Mutating a nanobody against a bacterial integron gene cassette protein

The starting design is a 123-residue nanobody (VHH) that sits against a mostly helical face of its target, a bacterial integron gene cassette protein.

Target sequence: MAKWPANDTKVDEGIEKKEPTLIVDGLLEKYTDESGRFGTDEWGKILMAVYLEDIKHRLRGSTGEYKLDEVADLLLPFETNGGFEIPPDQLSAFKSTLSDWIKQSIPE

Starting binder sequence: QVQLVETGGGLVQAGGSLRLSCAASGSLSGVKLMGWFRQAPGKEREFVATISLRSGRLYYADSVKGRFTISRDNGKNMVYLQMHSLKPEDTAIYYCAAIELSFGGSLSETIYWGQGTQVTVSS

The predicted pose of the binder on its target:
């Protein structure tokens, strides 16, 4: 049911190096189809939210409080038919927003 | 593994209610979501509702919002689906699911399924 990303090591490397843009690139590969369209249905949206929760947890160590509403807020402008789709001309702005959100999870 | 046993299915008239239960046993290490999917005749299995085991956040398919409620026992391997205002289109086999995420070098998910319980809504 879920599509395996072509290169999951980008997410792991991004977490290890604390590089939000590399984390985002790894996640986007999981949700990008062969035509370069980025999006998913209702189930894929839920999986992405859970992956983001676990990424924040891994960035903060063994314990981190998550605000699940932040995940929903990142996706709200792009919701369609229960899932979401991000047009190609808005993908760069979405990447930047998601990278900034993930950066907030990196301890100083 | 994870073993999942559903109960509570049955025949009900439109507008009626049912409560499904799912008991999970075995190792839940790595399981991040539990919930319910359903499969109607001639259709693909579809998402109904899940609960995040870490955060407690609830997720619902649009087709069941406001009518179905997922909940979890605090002791903590029981998940419930309370169904109200049932319609004939809710007729399906309902499957309990546990979704395990692996983070050991890759993002992957494994879905453990119960055997399913039939829900039939007569008009």
């Amino acid at each position: 049911m879920a599509k395996w990303p072509a290169n999951d090591t980008k997410v792991d490397e991004g977490i290890e190096k604390k590089e939000p843009t590399l984390i985002v690139d790894g996640l986007l590969e999981k949700y990008t189809d062969e035509s370069g369209r980025f999006g998913t249905d209702e189930w894929g949206k839920i999986l992405m939210a859970v992956y983001l929760e676990d990424i924040k947890h891994r960035l903060r160590g063994s314990t981190g409080e998550y605000k699940l509403d932040e995940v929903a807020d990142l996706l709200l402008p792009f919701e369609t038919n229960g899932g979401f789709e991000i047009p190609p001309d808005q993908l760069s702005a979405f990447k930047s927003t998601l990278s900034d959100w993930i950066k907030q999870s990196i301890p100083e | 593994q994870v073993q999942l046993v559903e109960t509570g299915g049955g025949l009900v008239q439109a507008g009626g209610s049912l409560r499904l239960s799912c008991a999970a046993s075995g190792s839940l290490s790595g399981v991040k979501l539990m919930g319910w999917f359903r499969q109607a005749p001639g259709k693909e299995r579809e998402f109904v509702a899940t609960i995040s085991l870490r955060s407690g956040r609830l997720y619902y398919a649009d087709s069941v919002k406001g009518r179905f409620t997922i909940s979890r026992d605090n002791g903590k391997n029981m998940v419930y689906l309370q169904m109200h205002s049932l319609k004939p289109e809710d007729t399906a086999i309902y499957y309990c699911a546990a979704i395990e995420l692996s983070f050991g070098g890759s993002l992957s998910e494994t879905i453990y399924w119960g055997q399913g319980t039939q829900v039939t809504v007569s008009s």

All structures and binding outcomes here are predictions, with no measurements behind them. Residues are numbered sequentially along each chain, not by an antibody scheme.

The binder's L33 (CDR1), F37 and F47 (framework), T50 (CDR2) and I99 (CDR3) gather around target W43. In CDR2, R54 and R57 form salt bridges with target D54 and D69. In CDR3, L101, F103 and L107 surround target Y51, while E109 pairs with target K30. Each trial mutates the incumbent, meaning the best binder so far.

1. Q: What is the call on F103->Q/E109->Y: keep, cut, or indifferent? A: Cut; predicted binding worsens. In the incumbent's CDR3, F103 rests against target Y51, D54 and R58, while E109 pairs with target K30, touches L47 and hydrogen-bonds to Y51. The variant cannot be placed with confidence. Losing either the nonpolar ring or the negative charge could be responsible, and this trial does not separate them.

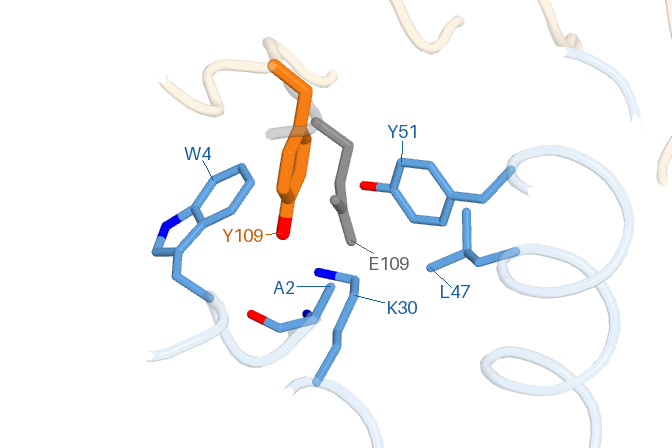
E109->Y overlaid on the earlier pose, with the old side chain gray, the new one orange, and target residues including K30, L47 and Y51 blue. Throughout, dashed lines are the polar contacts of just the one model drawn; only those that persist from model to model count as bonds in the text.

2. Q: Would E109->A make the binder better? A: Probably not; it looks worse in the prediction. Alanine has no carboxylate to offer target K30 or the hydroxyl of target Y51, and little reach toward L47. No reliable pose emerges, but with only this position changed, the result suggests that the glutamate's interactions are useful.

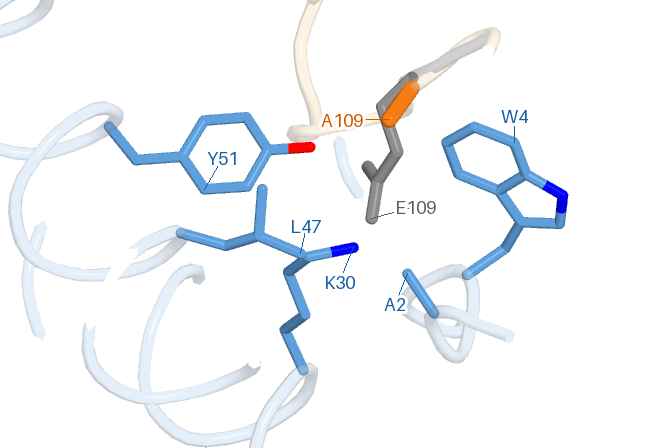
E109->A overlaid on the earlier pose, near target K30, L47 and Y51.

3. Q: How does F103->L compare with the incumbent? A: It is predicted to outperform it, and is carried forward. Leucine retains the ring's contacts with target Y51, D54 and R58 and adds V11 and I55. Nearby, binder L107 gains contact with target K30. A smaller, branched hydrophobe seems to settle among these helical residues better than a flat ring does.

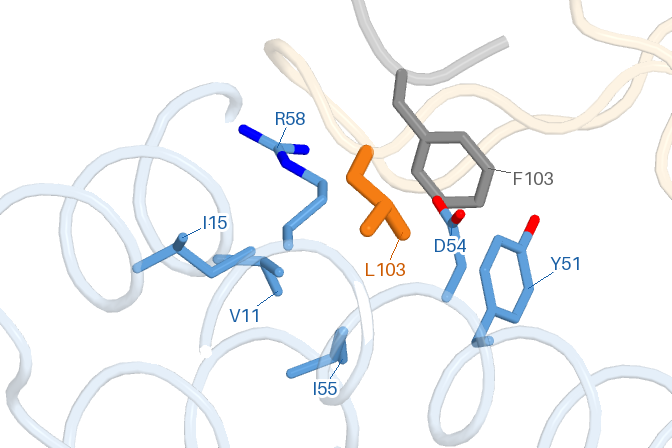
F103->L among target V11, Y51, D54, I55 and R58.

4. Q: Is G105->R expected to be affinity-enhancing, affinity-reducing, or neutral? A: Affinity-reducing, by a large predicted margin. This CDR3 glycine only grazes target N7, D8 and T9, and the variant has no dependable pose, so contacts explain little. Glycine may allow a turn or a close approach that a long side chain prevents.

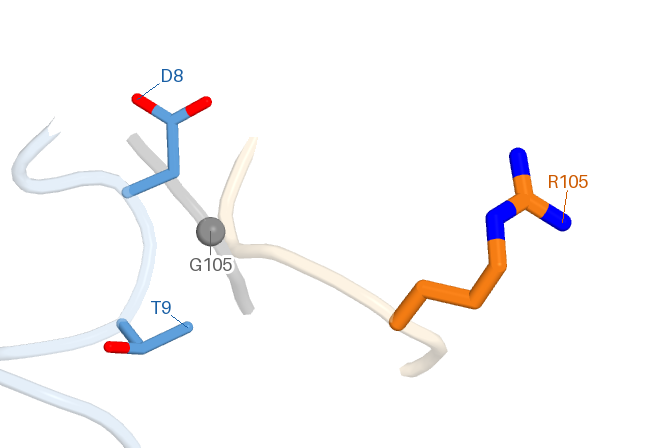
G105->R overlaid on the earlier pose, beside target D8 and T9.

5. Q: Does L107->I enhance predicted binding? A: No, it reduces binding in the model. The CDR3 leucine nestles against target V11, L27, K30 and Y51; where the isoleucine would sit is uncertain. The two are equal in size and both hydrophobic, but isoleucine branches closer to the backbone, so shape probably matters at this spot.

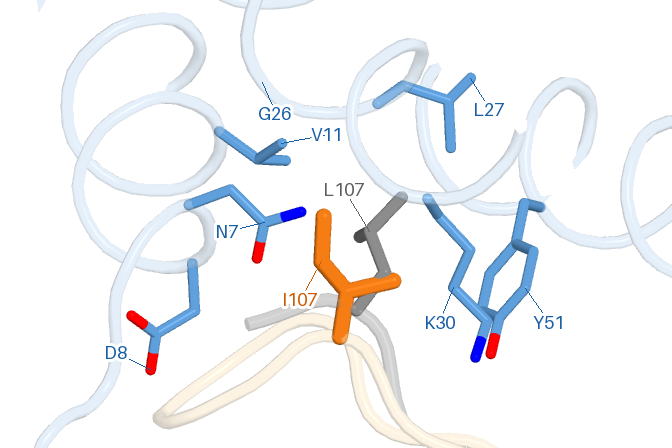
L107->I with target D8, V11, L27, K30 and Y51.

6. Q: Keep, cut, or indifferent: which fits G105->D? A: Cut; computed binding worsens sharply. The glycine's light touch on the target gives way to no convincing placement. Aspartate might be repelled by target D8, but arginine also fares badly here. Since both charges lose, a need for glycine's small size or flexibility is the likelier explanation.

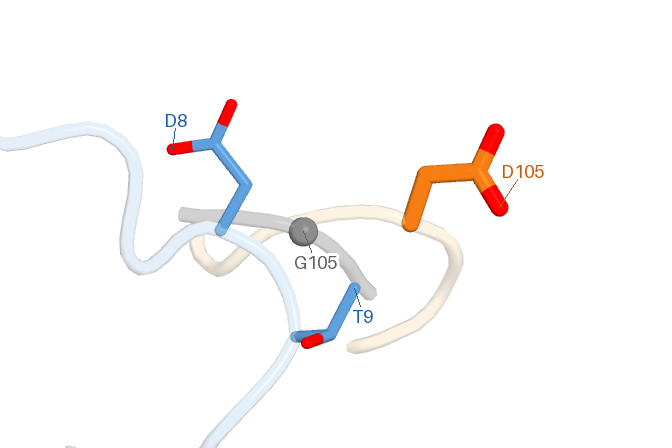
G105->D overlaid on the earlier pose, beside target D8 and T9.

7. Q: Would L103->R/E109->F make the binder better? A: Probably not; the prediction looks far worse. Binder L103 lies against a partly nonpolar patch that includes target V11, I55 and R58, and binder E109 bonds with target K30 and Y51. The new contacts are unresolved. A positive charge near R58 and the loss of K30's partner are both plausible costs, though neither is isolated.

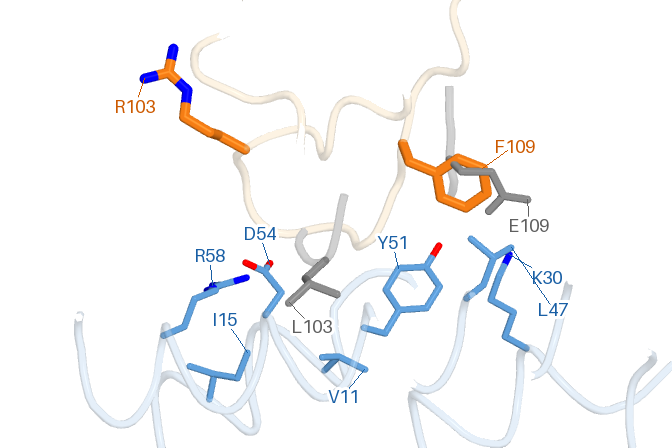
L103->R/E109->F overlaid on the earlier pose, with target V11, K30, Y51, D54 and R58.

8. Q: How does R57->K measure up against the incumbent? A: It probably matches it in predicted binding, so the incumbent keeps R57. This CDR2 arginine leans on target L68 and forms a salt bridge with D69. Lysine preserves the L68 contact without the bridge, which suggests that the bridge itself is dispensable when a long, positive side chain remains.

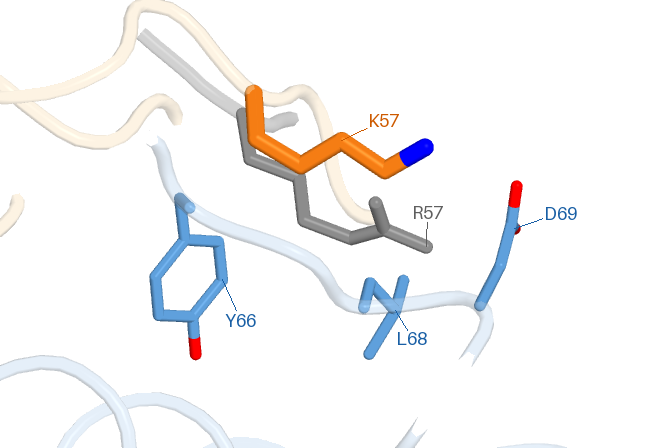
R57->K beside target Y66, L68 and D69.

9. Q: Should R57->Y be classed as enhancing, reducing, or neutral for predicted affinity? A: Strongly affinity-reducing, as computed. Arginine engages target L68 and D69, whereas the tyrosine variant finds no trustworthy pose. Given the lysine result, the missing salt bridge alone is an unlikely cause. A rigid ring may fit poorly, or positive charge may help even without direct pairing.

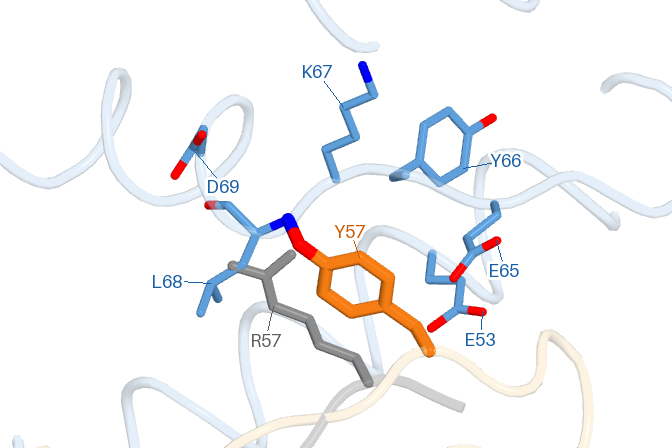
R57->Y with target E53, Y66, L68 and D69.

10. Q: Does T50->D/S55->G enhance modelled binding? A: No, it is predicted to reduce binding greatly. In CDR2, T50 touches target W43, and S55 hydrogen-bonds to target E53. The variant's position is unclear. Aspartate would bring a charge against the tryptophan, and glycine removes a bonding hydroxyl, so either mutation or both could be at fault.

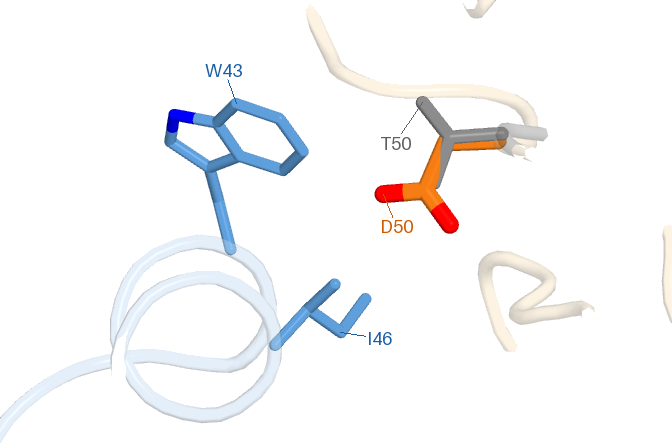
T50->D overlaid on the earlier pose, near target W43 and I46.

11. Q: What is the call on S106->R/S108->G: keep, cut, or indifferent? A: Cut; binding is expected to worsen. In CDR3, S106 just brushes target D8, while S108 makes a backbone hydrogen bond to target Y51. Glycine could in principle keep that bond, and the variant is not reliably placed, so the contacts leave this result unexplained. Added bulk or flexibility may disturb the loop.

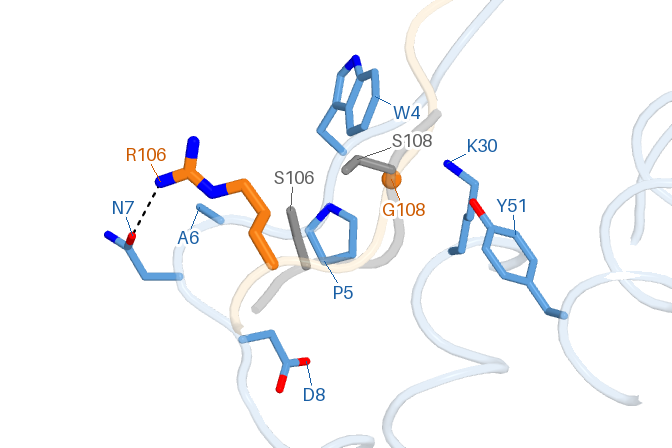
S106->R/S108->G with target W4, D8, K30 and Y51.

12. Q: Would K32->R make the binder better? A: Probably, yes; predicted binding improves, and R32 joins the incumbent. The CDR1 lysine already forms a salt bridge with target D54. Arginine keeps that bridge and also packs against the aspartate. Its broad, flat guanidinium group likely gives a closer fit while preserving the charge.

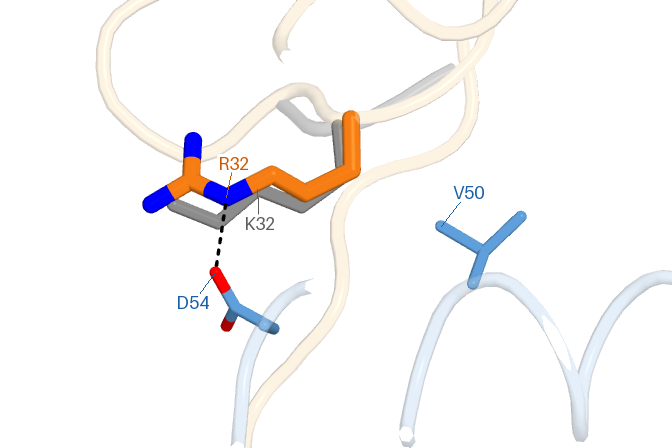
K32->R beside target V50 and D54.

13. Q: How does I99->V/G104->Y compare with the incumbent? A: It is computed to outperform it, and both mutations are carried forward. Valine, like isoleucine, touches target W43. Binder G104 only skims target D12, whereas tyrosine lies against target R58. Aromatic rings pair well with arginine, so the new contact is a plausible benefit, but neither CDR3 mutation is tested alone.

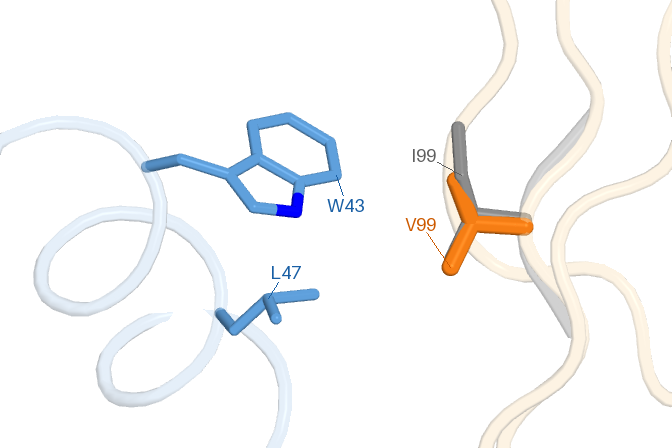
I99->V beside target W43 and L47.

14. Q: Is L33->F expected to be affinity-enhancing, affinity-reducing, or neutral? A: Affinity-reducing, and heavily so in the prediction. The CDR1 leucine fits against target W43 and V50, and no credible pose is found with phenylalanine. Several binder side chains already surround W43, so there may be no room for a larger, stiffer one.

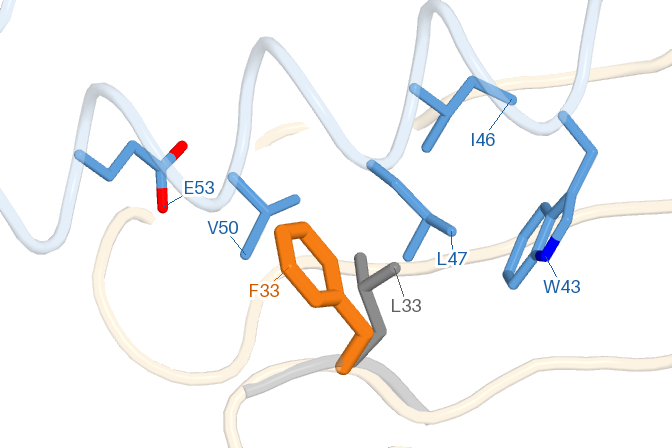
L33->F overlaid on the earlier pose, with target W43, I46, L47 and V50.

15. Q: Does L107->F enhance predicted binding? A: No, computed binding falls steeply. Phenylalanine keeps leucine's contacts with target V11, L27, K30 and Y51, adds I55, and makes backbone hydrogen bonds to K30 and Y51. However, the backbone-to-backbone hydrogen bond with target D8 disappears, and binder R54 loses contact with target Y66. The ring may shift the loop and the binder's seating at a cost that outweighs the new contacts. As with isoleucine, the site seems to prefer leucine's shape.

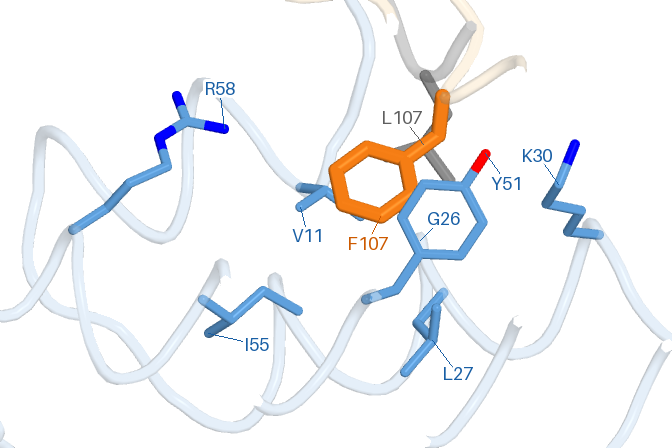
L107->F among target V11, L27, K30, Y51 and I55.

16. Q: Keep, cut, or indifferent: which fits Y59->I? A: Cut; predicted binding worsens greatly. The CDR2 tyrosine covers target I46, and the isoleucine variant cannot be positioned with any certainty. Hydrophobic character alone appears insufficient, perhaps because the shorter side chain lacks the ring's reach and broad face.

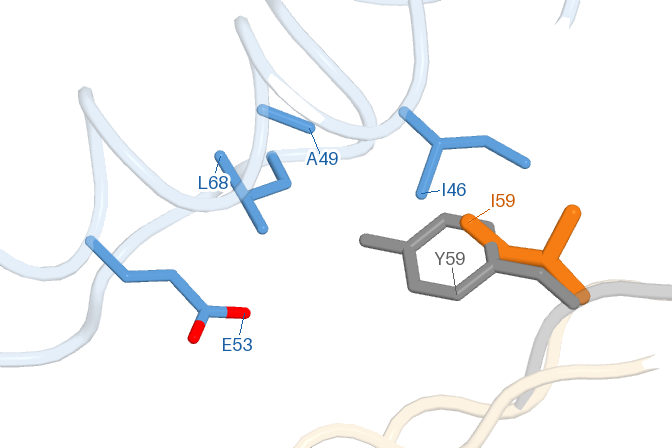
Y59->I overlaid on the earlier pose, with target I46, A49, E53 and L68.

17. Q: Would L33->E make the binder better? A: Probably not; it looks much worse in the model. Leucine offers a nonpolar surface to target W43 and V50, while the glutamate variant yields no firm pose. Burying a carboxylate there is likely costly. Together with the phenylalanine result, this suggests that the position needs both hydrophobicity and moderate size.

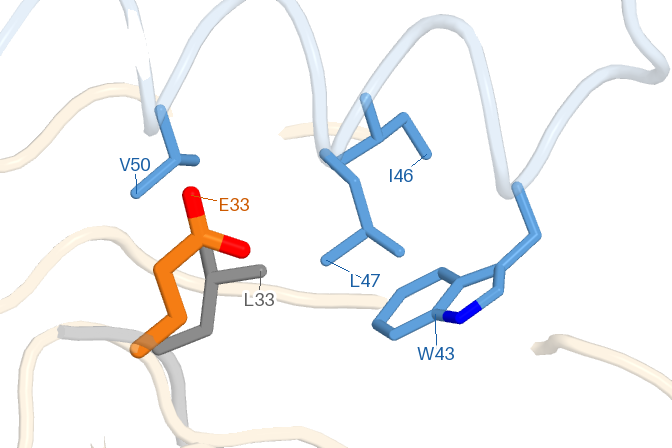
L33->E overlaid on the earlier pose, with target W43, I46, L47 and V50.

The best design overall is the incumbent from trial 13, which carries K32->R/I99->V/F103->L/G104->Y. It is predicted to bind far better than the starting design, and its interface is modelled with moderate confidence.

Final binder sequence: QVQLVETGGGLVQAGGSLRLSCAASGSLSGVRLMGWFRQAPGKEREFVATISLRSGRLYYADSVKGRFTISRDNGKNMVYLQMHSLKPEDTAIYYCAAVELSLYGSLSETIYWGQGTQVTVSS

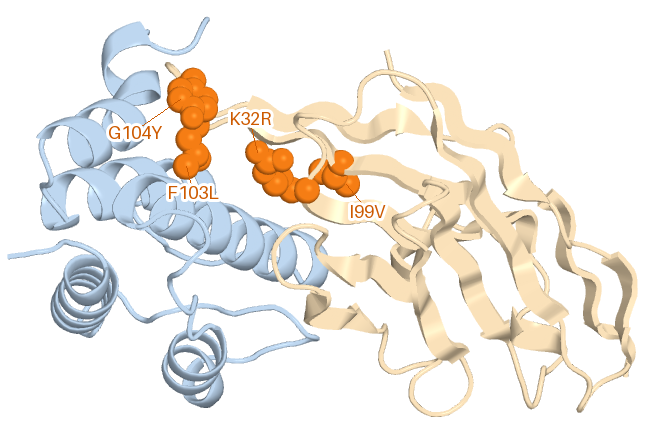
The whole final complex, with the target pale blue, the binder pale orange, and side chains that differ from the start as orange spheres.

Around target W43, I46 and V50, the predictions favor a closely fitted, uncharged surface, supplied by binder L33, F37, F47, T50, Y59, V99 and L101. Leucine is preferred at 33 and tyrosine at 59. Along the patch formed by target V11, L27, Y51 and I55, they favor leucine over phenylalanine at both binder 103 and 107. The same loop does best with glycine at 105 and with glutamate at 109, facing target K30 and Y51. Binder Y104, against target R58, is favored in combination with V99.

Toward the target's acidic E53, D54 and D69, the favored design presents hydroxyls and positive charges: S52, S55, R54, arginine at 32, and either arginine or lysine at 57. The predictions argue against aromatic replacements at binder 33, 57 and 107, an acid at 33, isoleucine at 59 or 107, a side chain of either charge at 105, and removal of the acid at 109.